The target is a type II peptidyl carrier protein (PCP) from Actinomycetes: MSTVSDTAAGSSLEEKVTRIWTGVLGTSGEEGATFIELGGQSVSAVRIATRIQEELDIWVDIGVLFDDPDLPTFIAAVVRTADAAGGEGSGTQ

The starting design is a 73-residue minibinder: SPFSKRNAMRIIKSFYEVFQERLKVQPPEEFDEKTFEEILAKVPGGEDYRQEMKDLFLALRARAVAKARKAAQ

Modelled complex:
């Protein structure tokens, strides 16, 4: 359903984050599957965060991945990061 | 000692947290081998995975330096 998801910036971002997560981990797994359960480790956390920065220009906190989130939790963290950057410019960095 | 995925993640998380605390008081461009050793010393169990922690340190440092340089533009 191409037209509906394009009208909500959060939804479009969610789709992009899902593709990166799935691409690095090989699958999004069953509902509720967490980063560790999908085979996540330090290398894959760096890869996910790096691809999000390179493709989406969002500097998500890698620490979120070390907290062993499921995909919805990780998406929420990325969206929150994007909203903060768009509204305030993330301070002096 | 034997290493499990959850134990590895606890060590990784602890290392990351100490790394982030160090960033608050020292520019990432100045992070060097001594900085790595100081951070590792504060991470229980980290010595068992020294090479993995060094790889993580270098990746985190590179990312922090890139972020700092972009913010300066």
């Amino acid at each position: 359903m191409s037209t509906v998801s394009d009208t909500a910036a959060g939804s479009s971002l969610e789709e992009k984050v899902t593709r990166i997560w799935t691409g690095v981990l090989g699958t999004s797994g069953e509902e509720g599957a967490t980063f560790i359960e999908l085979g996540g480790q330090s290398v894959s956390a760096v890869r996910i965060a790096t691809r999000i920065q390179e493709e989406l220009d969002i500097w998500v906190d890698i620490g979120v991945l070390f907290d062993d989130p499921d995909l919805p939790t990780f998406i929420a963290a990325v969206v929150r990061t994007a909203d903060a950057a768009g509204g305030e410019g993330s301070g002096t960095q | 000692s034997p290493f499990s995925k959850r134990n590895a993640m606890r060590i990784i998380k602890s290392f990351y947290e100490v790394f982030q605390e160090r960033l608050k008081v020292q520019p990432p461009e100045e992070f060097d081998e001594k900085t790595f050793e100081e951070i590792l010393a504060k991470v229980p169990g980290g010595e068992d995975y020294r090479q993995e922690m060094k790889d993580l340190f270098l990746a985190l440092r590179a990312r922090a330096v890139a972020k700092a340089r972009k913010a300066a533009q």

The site is formed by target helices and their connecting loops. It offers a largely nonpolar surface, including Phe35, Ile36, Val46, Ala49, Trp59, Ile62 and Phe66, alongside the polar Ser42 and the acidic Asp61, Asp67 and Asp68. The binder meets it with its first and third helices. All structures and binding effects described here are computed, and none has been measured in a laboratory. Each round is compared with the parent sequence, the best design up to that point, and its edits are carried forward only if they improve predicted binding.

Round 1 tests Leu56Gln in the binder's third helix, which is predicted to impair binding. Leucine lies against target Phe66, whereas glutamine rests against target Ser42 instead. The likely cost is the loss of a hydrophobic partner for the aromatic ring, a role that a polar amide fills poorly.

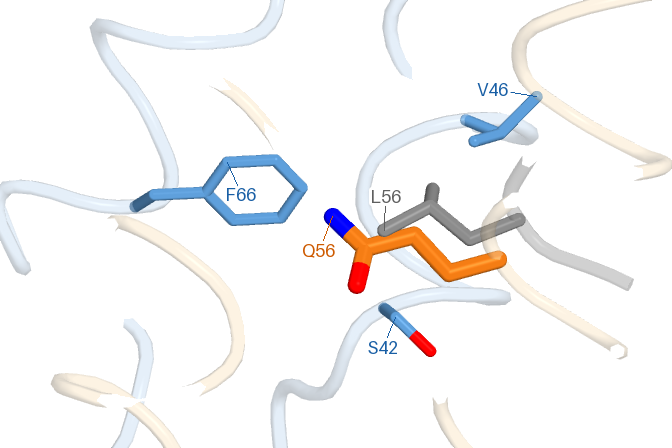
Leu56Gln is shown with target Ser42, Val46 and Phe66, with the old side chain in gray, the new one in orange and target residues in blue. Each close-up shows one of several predicted models, with close polar atoms joined by dashes; the text goes by what most predictions agree on, which may be fewer bonds.

In round 2, Arg6Glu in the first helix leaves predicted binding about the same. The arginine forms a salt bridge with target Asp68, and the glutamate finds no lasting partner. Since even a charge reversal is tolerated, this bridge seems to contribute little.

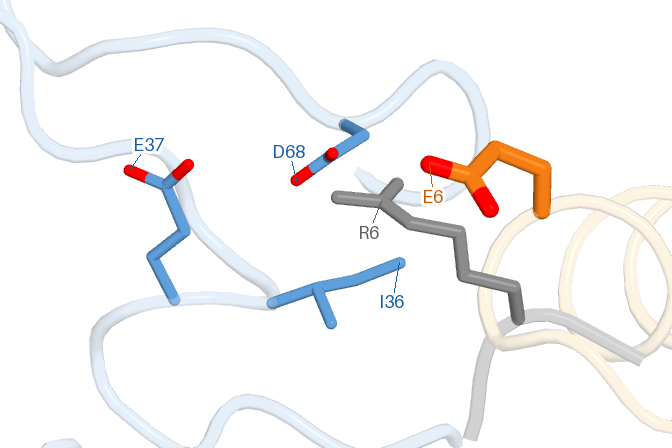
Arg6Glu is shown with target Ile36, Glu37 and Asp68.

Ile12Leu, the first-helix edit of round 3, makes no clear difference to predicted binding. Isoleucine touches both Ser42 and Phe66 of the target, while leucine, the same size but differently branched, keeps only Ser42. The design absorbs that loss, and the parent sequence retains Ile12.

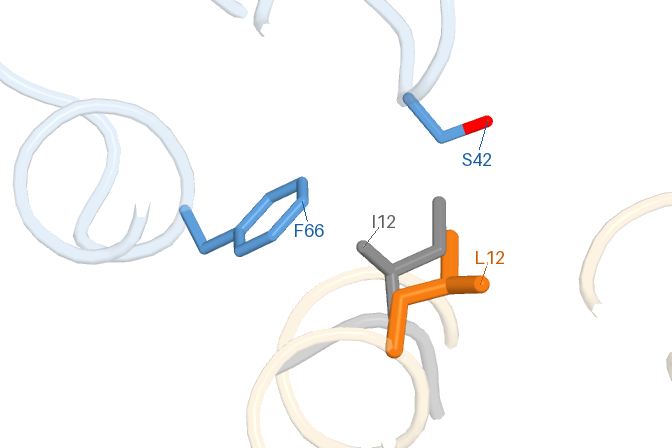
Ile12Leu appears with target Ser42 and Phe66.

Round 4 introduces Leu56Glu and is predicted to impair binding. Glutamate only grazes target Phe66, where leucine sits snugly, and a salt bridge between binder Lys70 and target Asp57 also disappears. Taken with the glutamine result, this suggests that binder position 56 needs a nonpolar side chain.

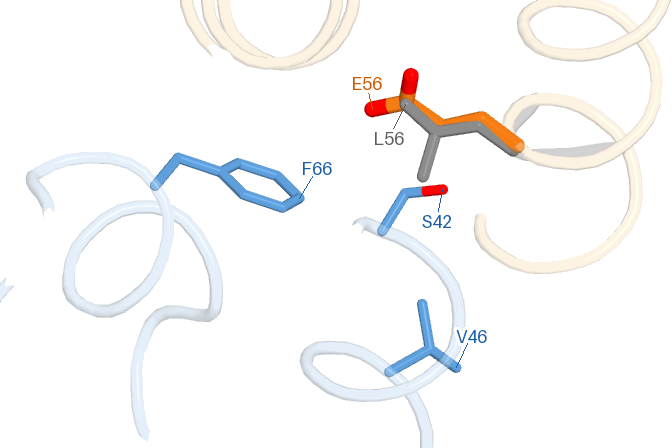
Leu56Glu is drawn with target Ser42, Val46 and Phe66.

With Leu60Met in round 5, predicted binding is essentially unchanged. This third-helix leucine makes only glancing contact with target Ile62. The methionine variant has a backbone hydrogen bond to Gln93, at the very end of the target chain, where the tail is probably too flexible to be a useful anchor.

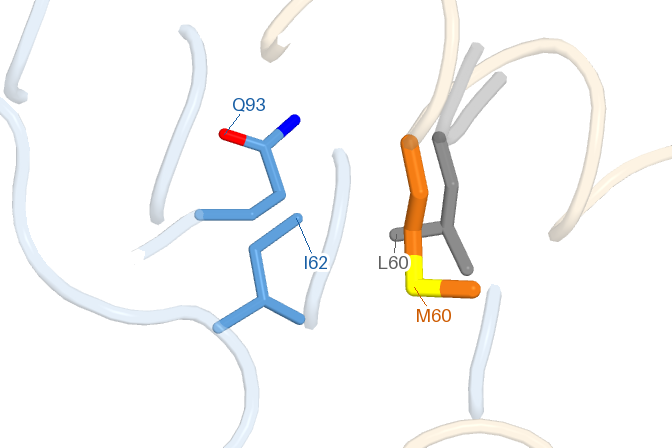
Leu60Met is shown with target Ile62 and Gln93.

Round 6 combines Met9His and Arg63Pro, and the pair is predicted to impair binding severely. In the parent sequence, first-helix Met9 nestles among target Phe35, Ile36, Gln41 and Phe66. Third-helix Arg63 lies along target Ala49, Trp59 and Ile62 and hydrogen bonds to the backbone of Ala49 and Val60. The variant cannot be placed reliably on the target, so its contacts are unknown. Histidine is more polar than methionine and proline tends to break helices, so either edit could be responsible.

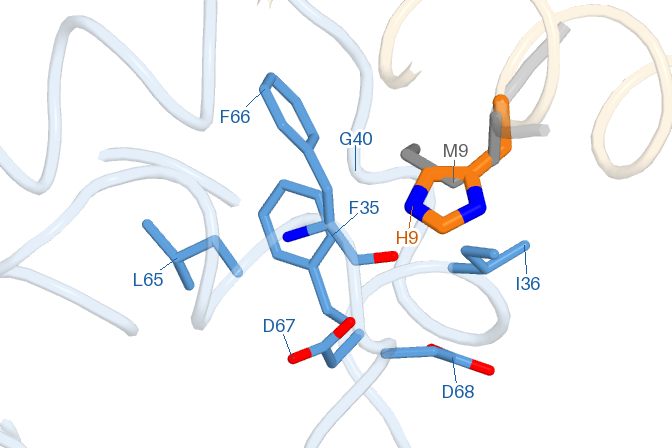
Met9His is shown with target residues including Phe35, Ile36, Phe66 and Asp68.

Ala71His, near the end of the third helix, is predicted to be neutral in round 7. Neither side chain makes persistent contact with the target, which suggests that this position lies outside the working interface.

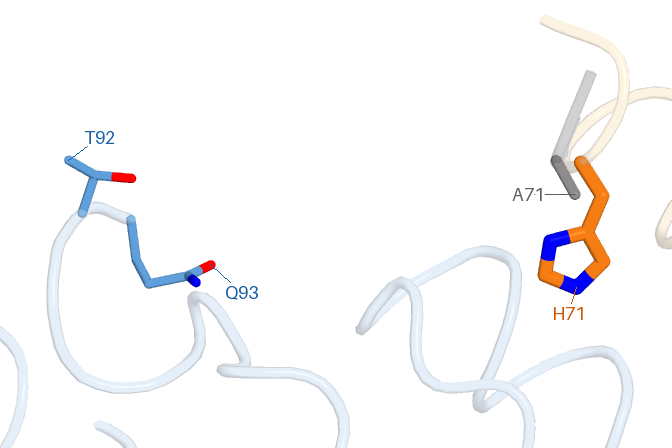
Ala71His appears with target Thr92 and Gln93.

In round 8, Met9Glu is predicted to impair binding. Of the methionine's partners on the target, glutamate keeps only Ile36, and it brings a negative charge close to target Asp68. Lost hydrophobic packing and charge repulsion probably both count against it, despite a new contact between binder Arg63 and target Val46.

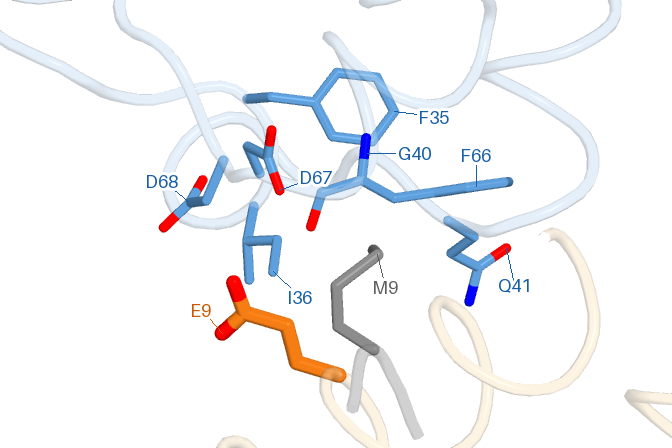
Met9Glu is drawn with target residues including Phe35, Ile36, Gln41, Phe66 and Asp68.

Round 9 pairs Met9Ile with Ala71Tyr, which together are predicted to impair binding greatly. No trustworthy bound arrangement emerges, so there are no new contacts to explain the result. The tolerance for histidine at binder position 71 casts suspicion on position 9, where a branched isoleucine may lack methionine's reach and flexibility, but the bulky tyrosine cannot be ruled out.

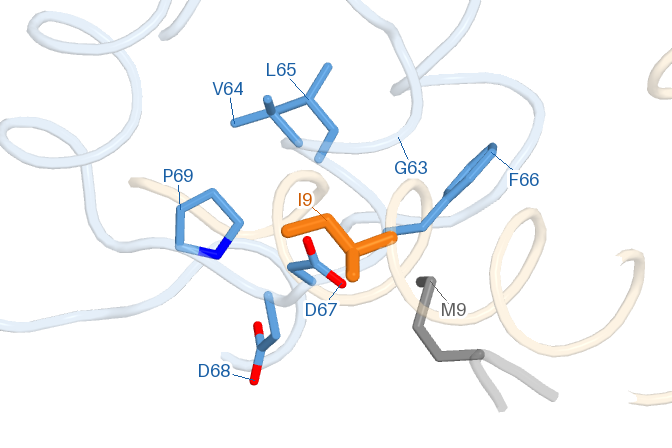
Met9Ile, with the variant laid onto the earlier design's pose, is shown with target residues Gly63 through Pro69.

Predicted binding holds roughly level with Tyr16Trp in round 10. The first-helix tyrosine hydrogen bonds to target Asp61 and covers target Ile62, Gly63 and Phe66. Tryptophan gives up the hydrogen bond and the Ile62 contact but lies against the other three residues. A broad aromatic face may therefore matter more here than the hydroxyl.

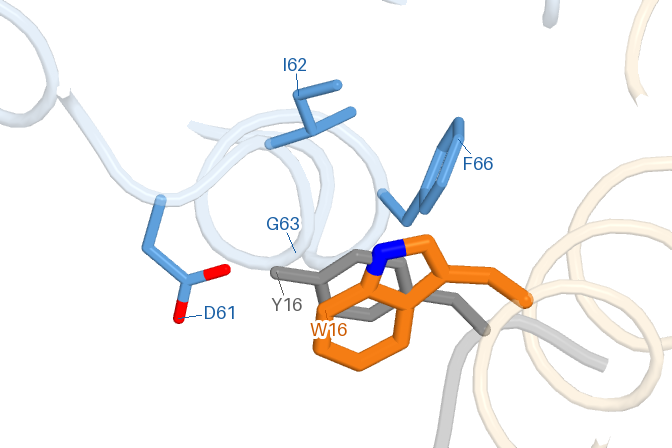
Tyr16Trp is shown with target Asp61, Ile62, Gly63 and Phe66.

Round 11 makes the edit Lys70Ala, late in the third helix, and is predicted to improve binding. Lysine forms a salt bridge with target Asp57, while alanine has no stable contact, so the contacts do not explain the gain. Alanine's strong preference for helices is one possible reason. Lys70Ala enters the parent sequence.

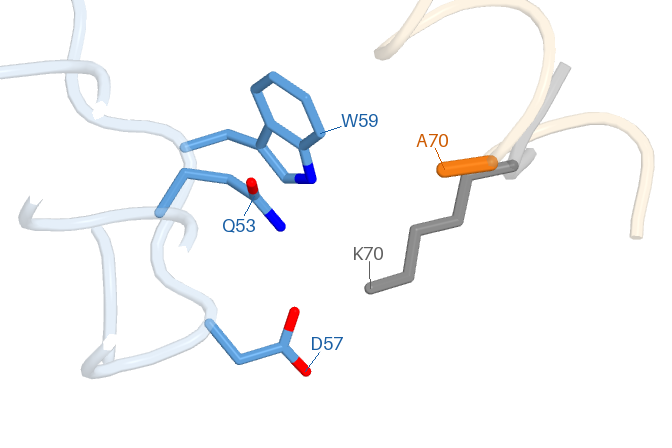
Lys70Ala appears with target Gln53, Asp57 and Trp59.

Round 12 applies Ile12Leu to this new parent sequence, where it is predicted to impair binding. Leucine again keeps target Ser42 and loses target Phe66, but now binder Arg63 also loses its hydrogen bond to the backbone of target Ala49. That extra loss may account for the difference from round 3, and it cautions that a tolerated edit need not transfer between closely related sequences.

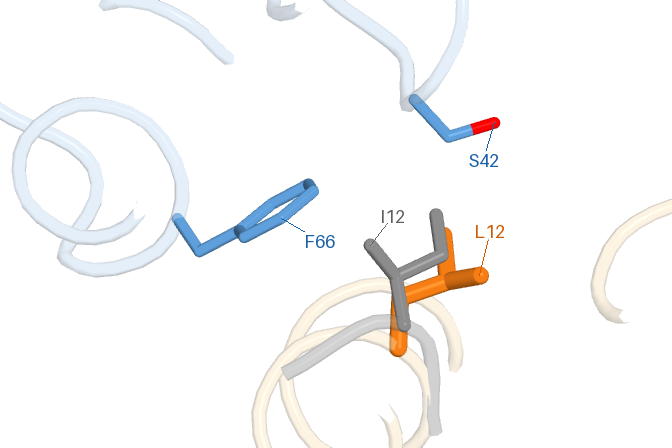
Ile12Leu is drawn with target Ser42 and Phe66.

Arg6Lys and Met9Glu, made together in round 13, are predicted to impair binding. Lysine retains neither the arginine's salt bridge to target Asp68 nor the contact with target Ile36 seen in this parent sequence. Glutamate gives up the methionine's packing and again sits near the like-charged Asp68. Met9Glu is the likelier cause, since it is unfavorable alone in round 8.

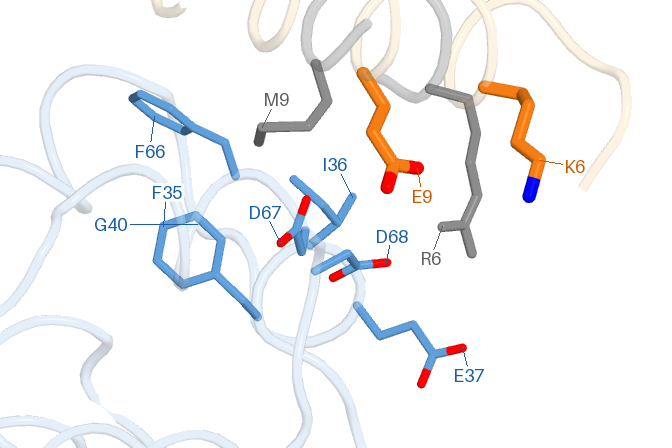
Met9Glu and Arg6Lys are shown with target residues including Phe35, Ile36, Glu37, Phe66 and Asp68.

The edit in round 14 is Arg63Tyr, and it is predicted to improve binding. Tyrosine preserves the arginine's packing against target Ala49, Trp59 and Ile62 and adds target Thr50. It still hydrogen bonds to the target backbone at Val60, though no longer at Ala49. Binder Ala66 and Ala70 also settle against target Trp59. A rigid, uncharged ring plausibly suits this mostly nonpolar patch better than a flexible, charged chain. Tyr63 is carried forward alongside Ala70.

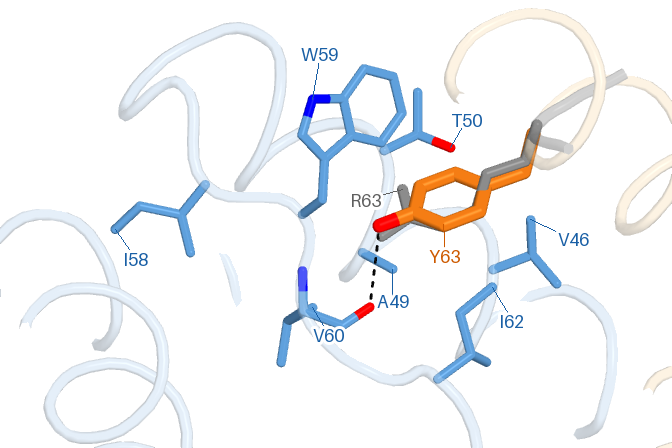
Arg63Tyr is shown with target residues including Ala49, Thr50, Trp59, Val60 and Ile62.

In round 15, Lys67Leu in the third helix is predicted to impair binding sharply. Both side chains lie against target Trp59, so the contacts alone do not explain so large an effect. Lysine may offer the indole ring a long, flexible chain and a favorable positive charge, neither of which leucine can supply.

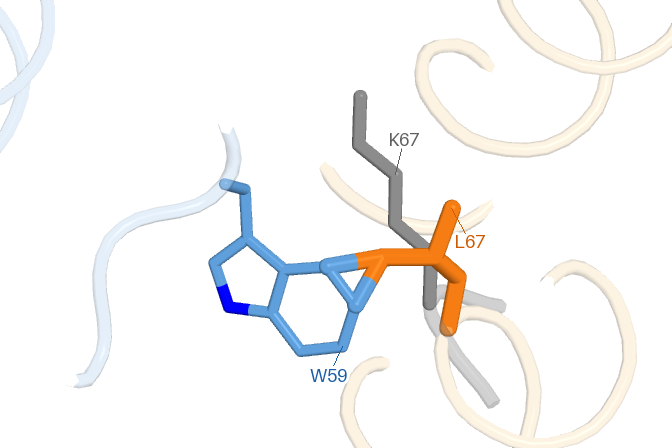
Lys67Leu appears with target Trp59.

Round 16 brings Met9Tyr and Tyr16Val, a combination predicted to impair binding substantially. At binder position 9, tyrosine keeps target Ile36 and Phe66, reaches Asp68 and hydrogen bonds to the Phe66 backbone, but loses Phe35. At binder position 16, valine touches only target Phe66, giving up the packing against Ile62 and Gly63 and the hydrogen bonds to Asp61 and the Gly63 backbone. Binder Leu60 gains a contact with target Ile62. The shrunken footprint at position 16 is a plausible cause, though neither edit is tested alone.

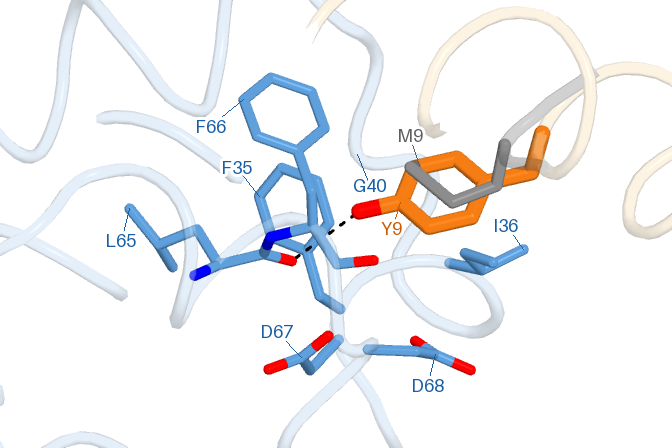
Met9Tyr is drawn with target residues including Phe35, Ile36, Phe66 and Asp68.

Glu52His, in the third helix, is predicted to impair binding in round 17. Both residues merely brush target Ser42, leaving the result without a clear explanation in the contacts. Glutamate may be the better partner for the serine hydroxyl, or it may better support the binder's own helix.

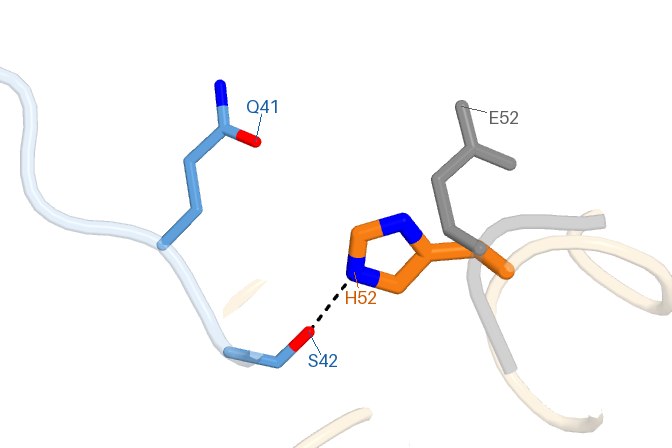
Glu52His is shown with target Gln41 and Ser42.

Round 18 tests Ile12His, which is predicted to impair binding. Histidine stays against target Ser42 and adds a hydrogen bond to it, but loses the isoleucine's contact with target Phe66. Although binder Leu56 picks up contact with that ring, the new polar interaction appears to be a poor trade for nonpolar packing.

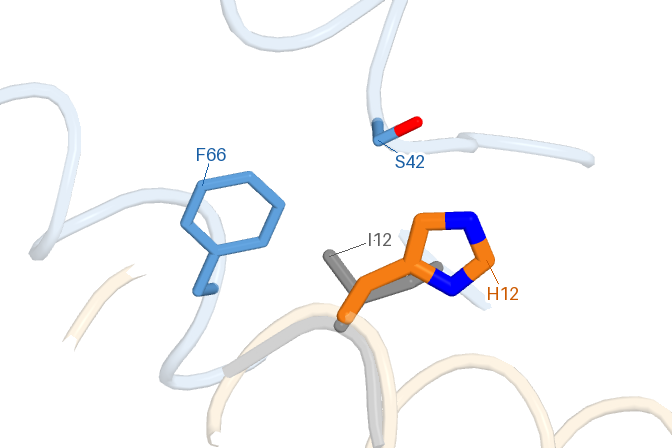
Ile12His appears with target Ser42 and Phe66.

In round 19, Ile12Ala and Tyr63Phe are together predicted to improve binding. Alanine keeps target Phe66 and releases target Ser42, the reverse of what leucine and histidine do. Phenylalanine holds the tyrosine's contacts with target Ala49, Thr50, Trp59 and Ile62 without the hydrogen bond to Val60, which suggests that the hydroxyl is dispensable. Elsewhere, binder Leu56 gains contact with target Phe66, and binder Ala66 leaves target Trp59. The gain cannot be assigned to either edit alone, and both are kept.

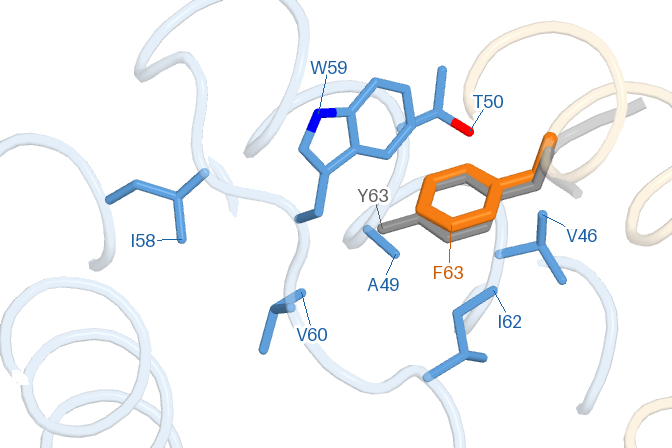
Tyr63Phe is shown with target residues including Ala49, Thr50, Trp59, Val60 and Ile62.

The best design overall comes from round 19 and is predicted to bind far better than the starting design: SPFSKRNAMRIAKSFYEVFQERLKVQPPEEFDEKTFEEILAKVPGGEDYRQEMKDLFLALRAFAVAKARAAAQ

It differs from the start by Ile12Ala, Arg63Phe and Lys70Ala, and its interface is modelled with confidence.

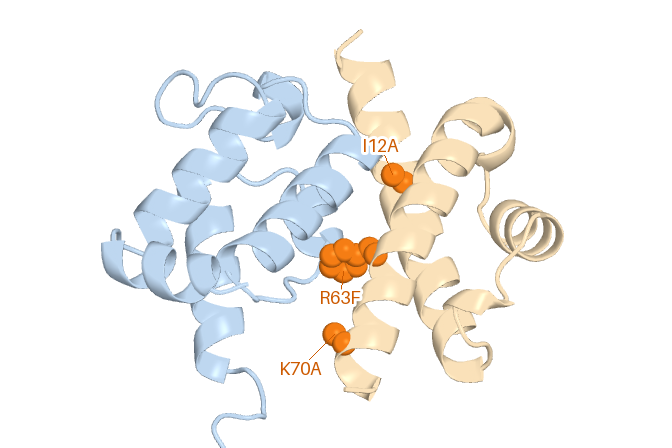
The whole final complex is shown with the target in pale blue, the binder in pale orange and the side chains that differ from the start as orange spheres.

For this target, the predictions favor a binder that covers two nonpolar patches. Around target Phe66, they favor a flexible methionine at binder position 9 that also reaches target Phe35 and Ile36, a large aromatic residue at position 16, and a nonpolar residue such as leucine at position 56. Binder position 12 does best with a side chain that stays in touch with target Phe66, as alanine and isoleucine do. At the patch formed by target Ala49, Thr50, Trp59 and Ile62, they favor an aromatic ring at binder position 63, with lysine at 67 and alanine at 70. Binder Glu52, which hydrogen bonds to target Ser42 in the final model, is also worth keeping.

Salt bridges appear less important: those from binder positions 6 and 70 can be lost without a predicted penalty, while the one between binder Lys13 and target Asp67 is untested. The predictions argue against an acidic residue at binder position 9, polar residues at 56, histidine at 12 or 52, and leucine at 67 or, less consistently, at 12. Proline at 63, valine at 16 and histidine, isoleucine or tyrosine at 9 also warrant caution, although each is seen only in combination with another edit.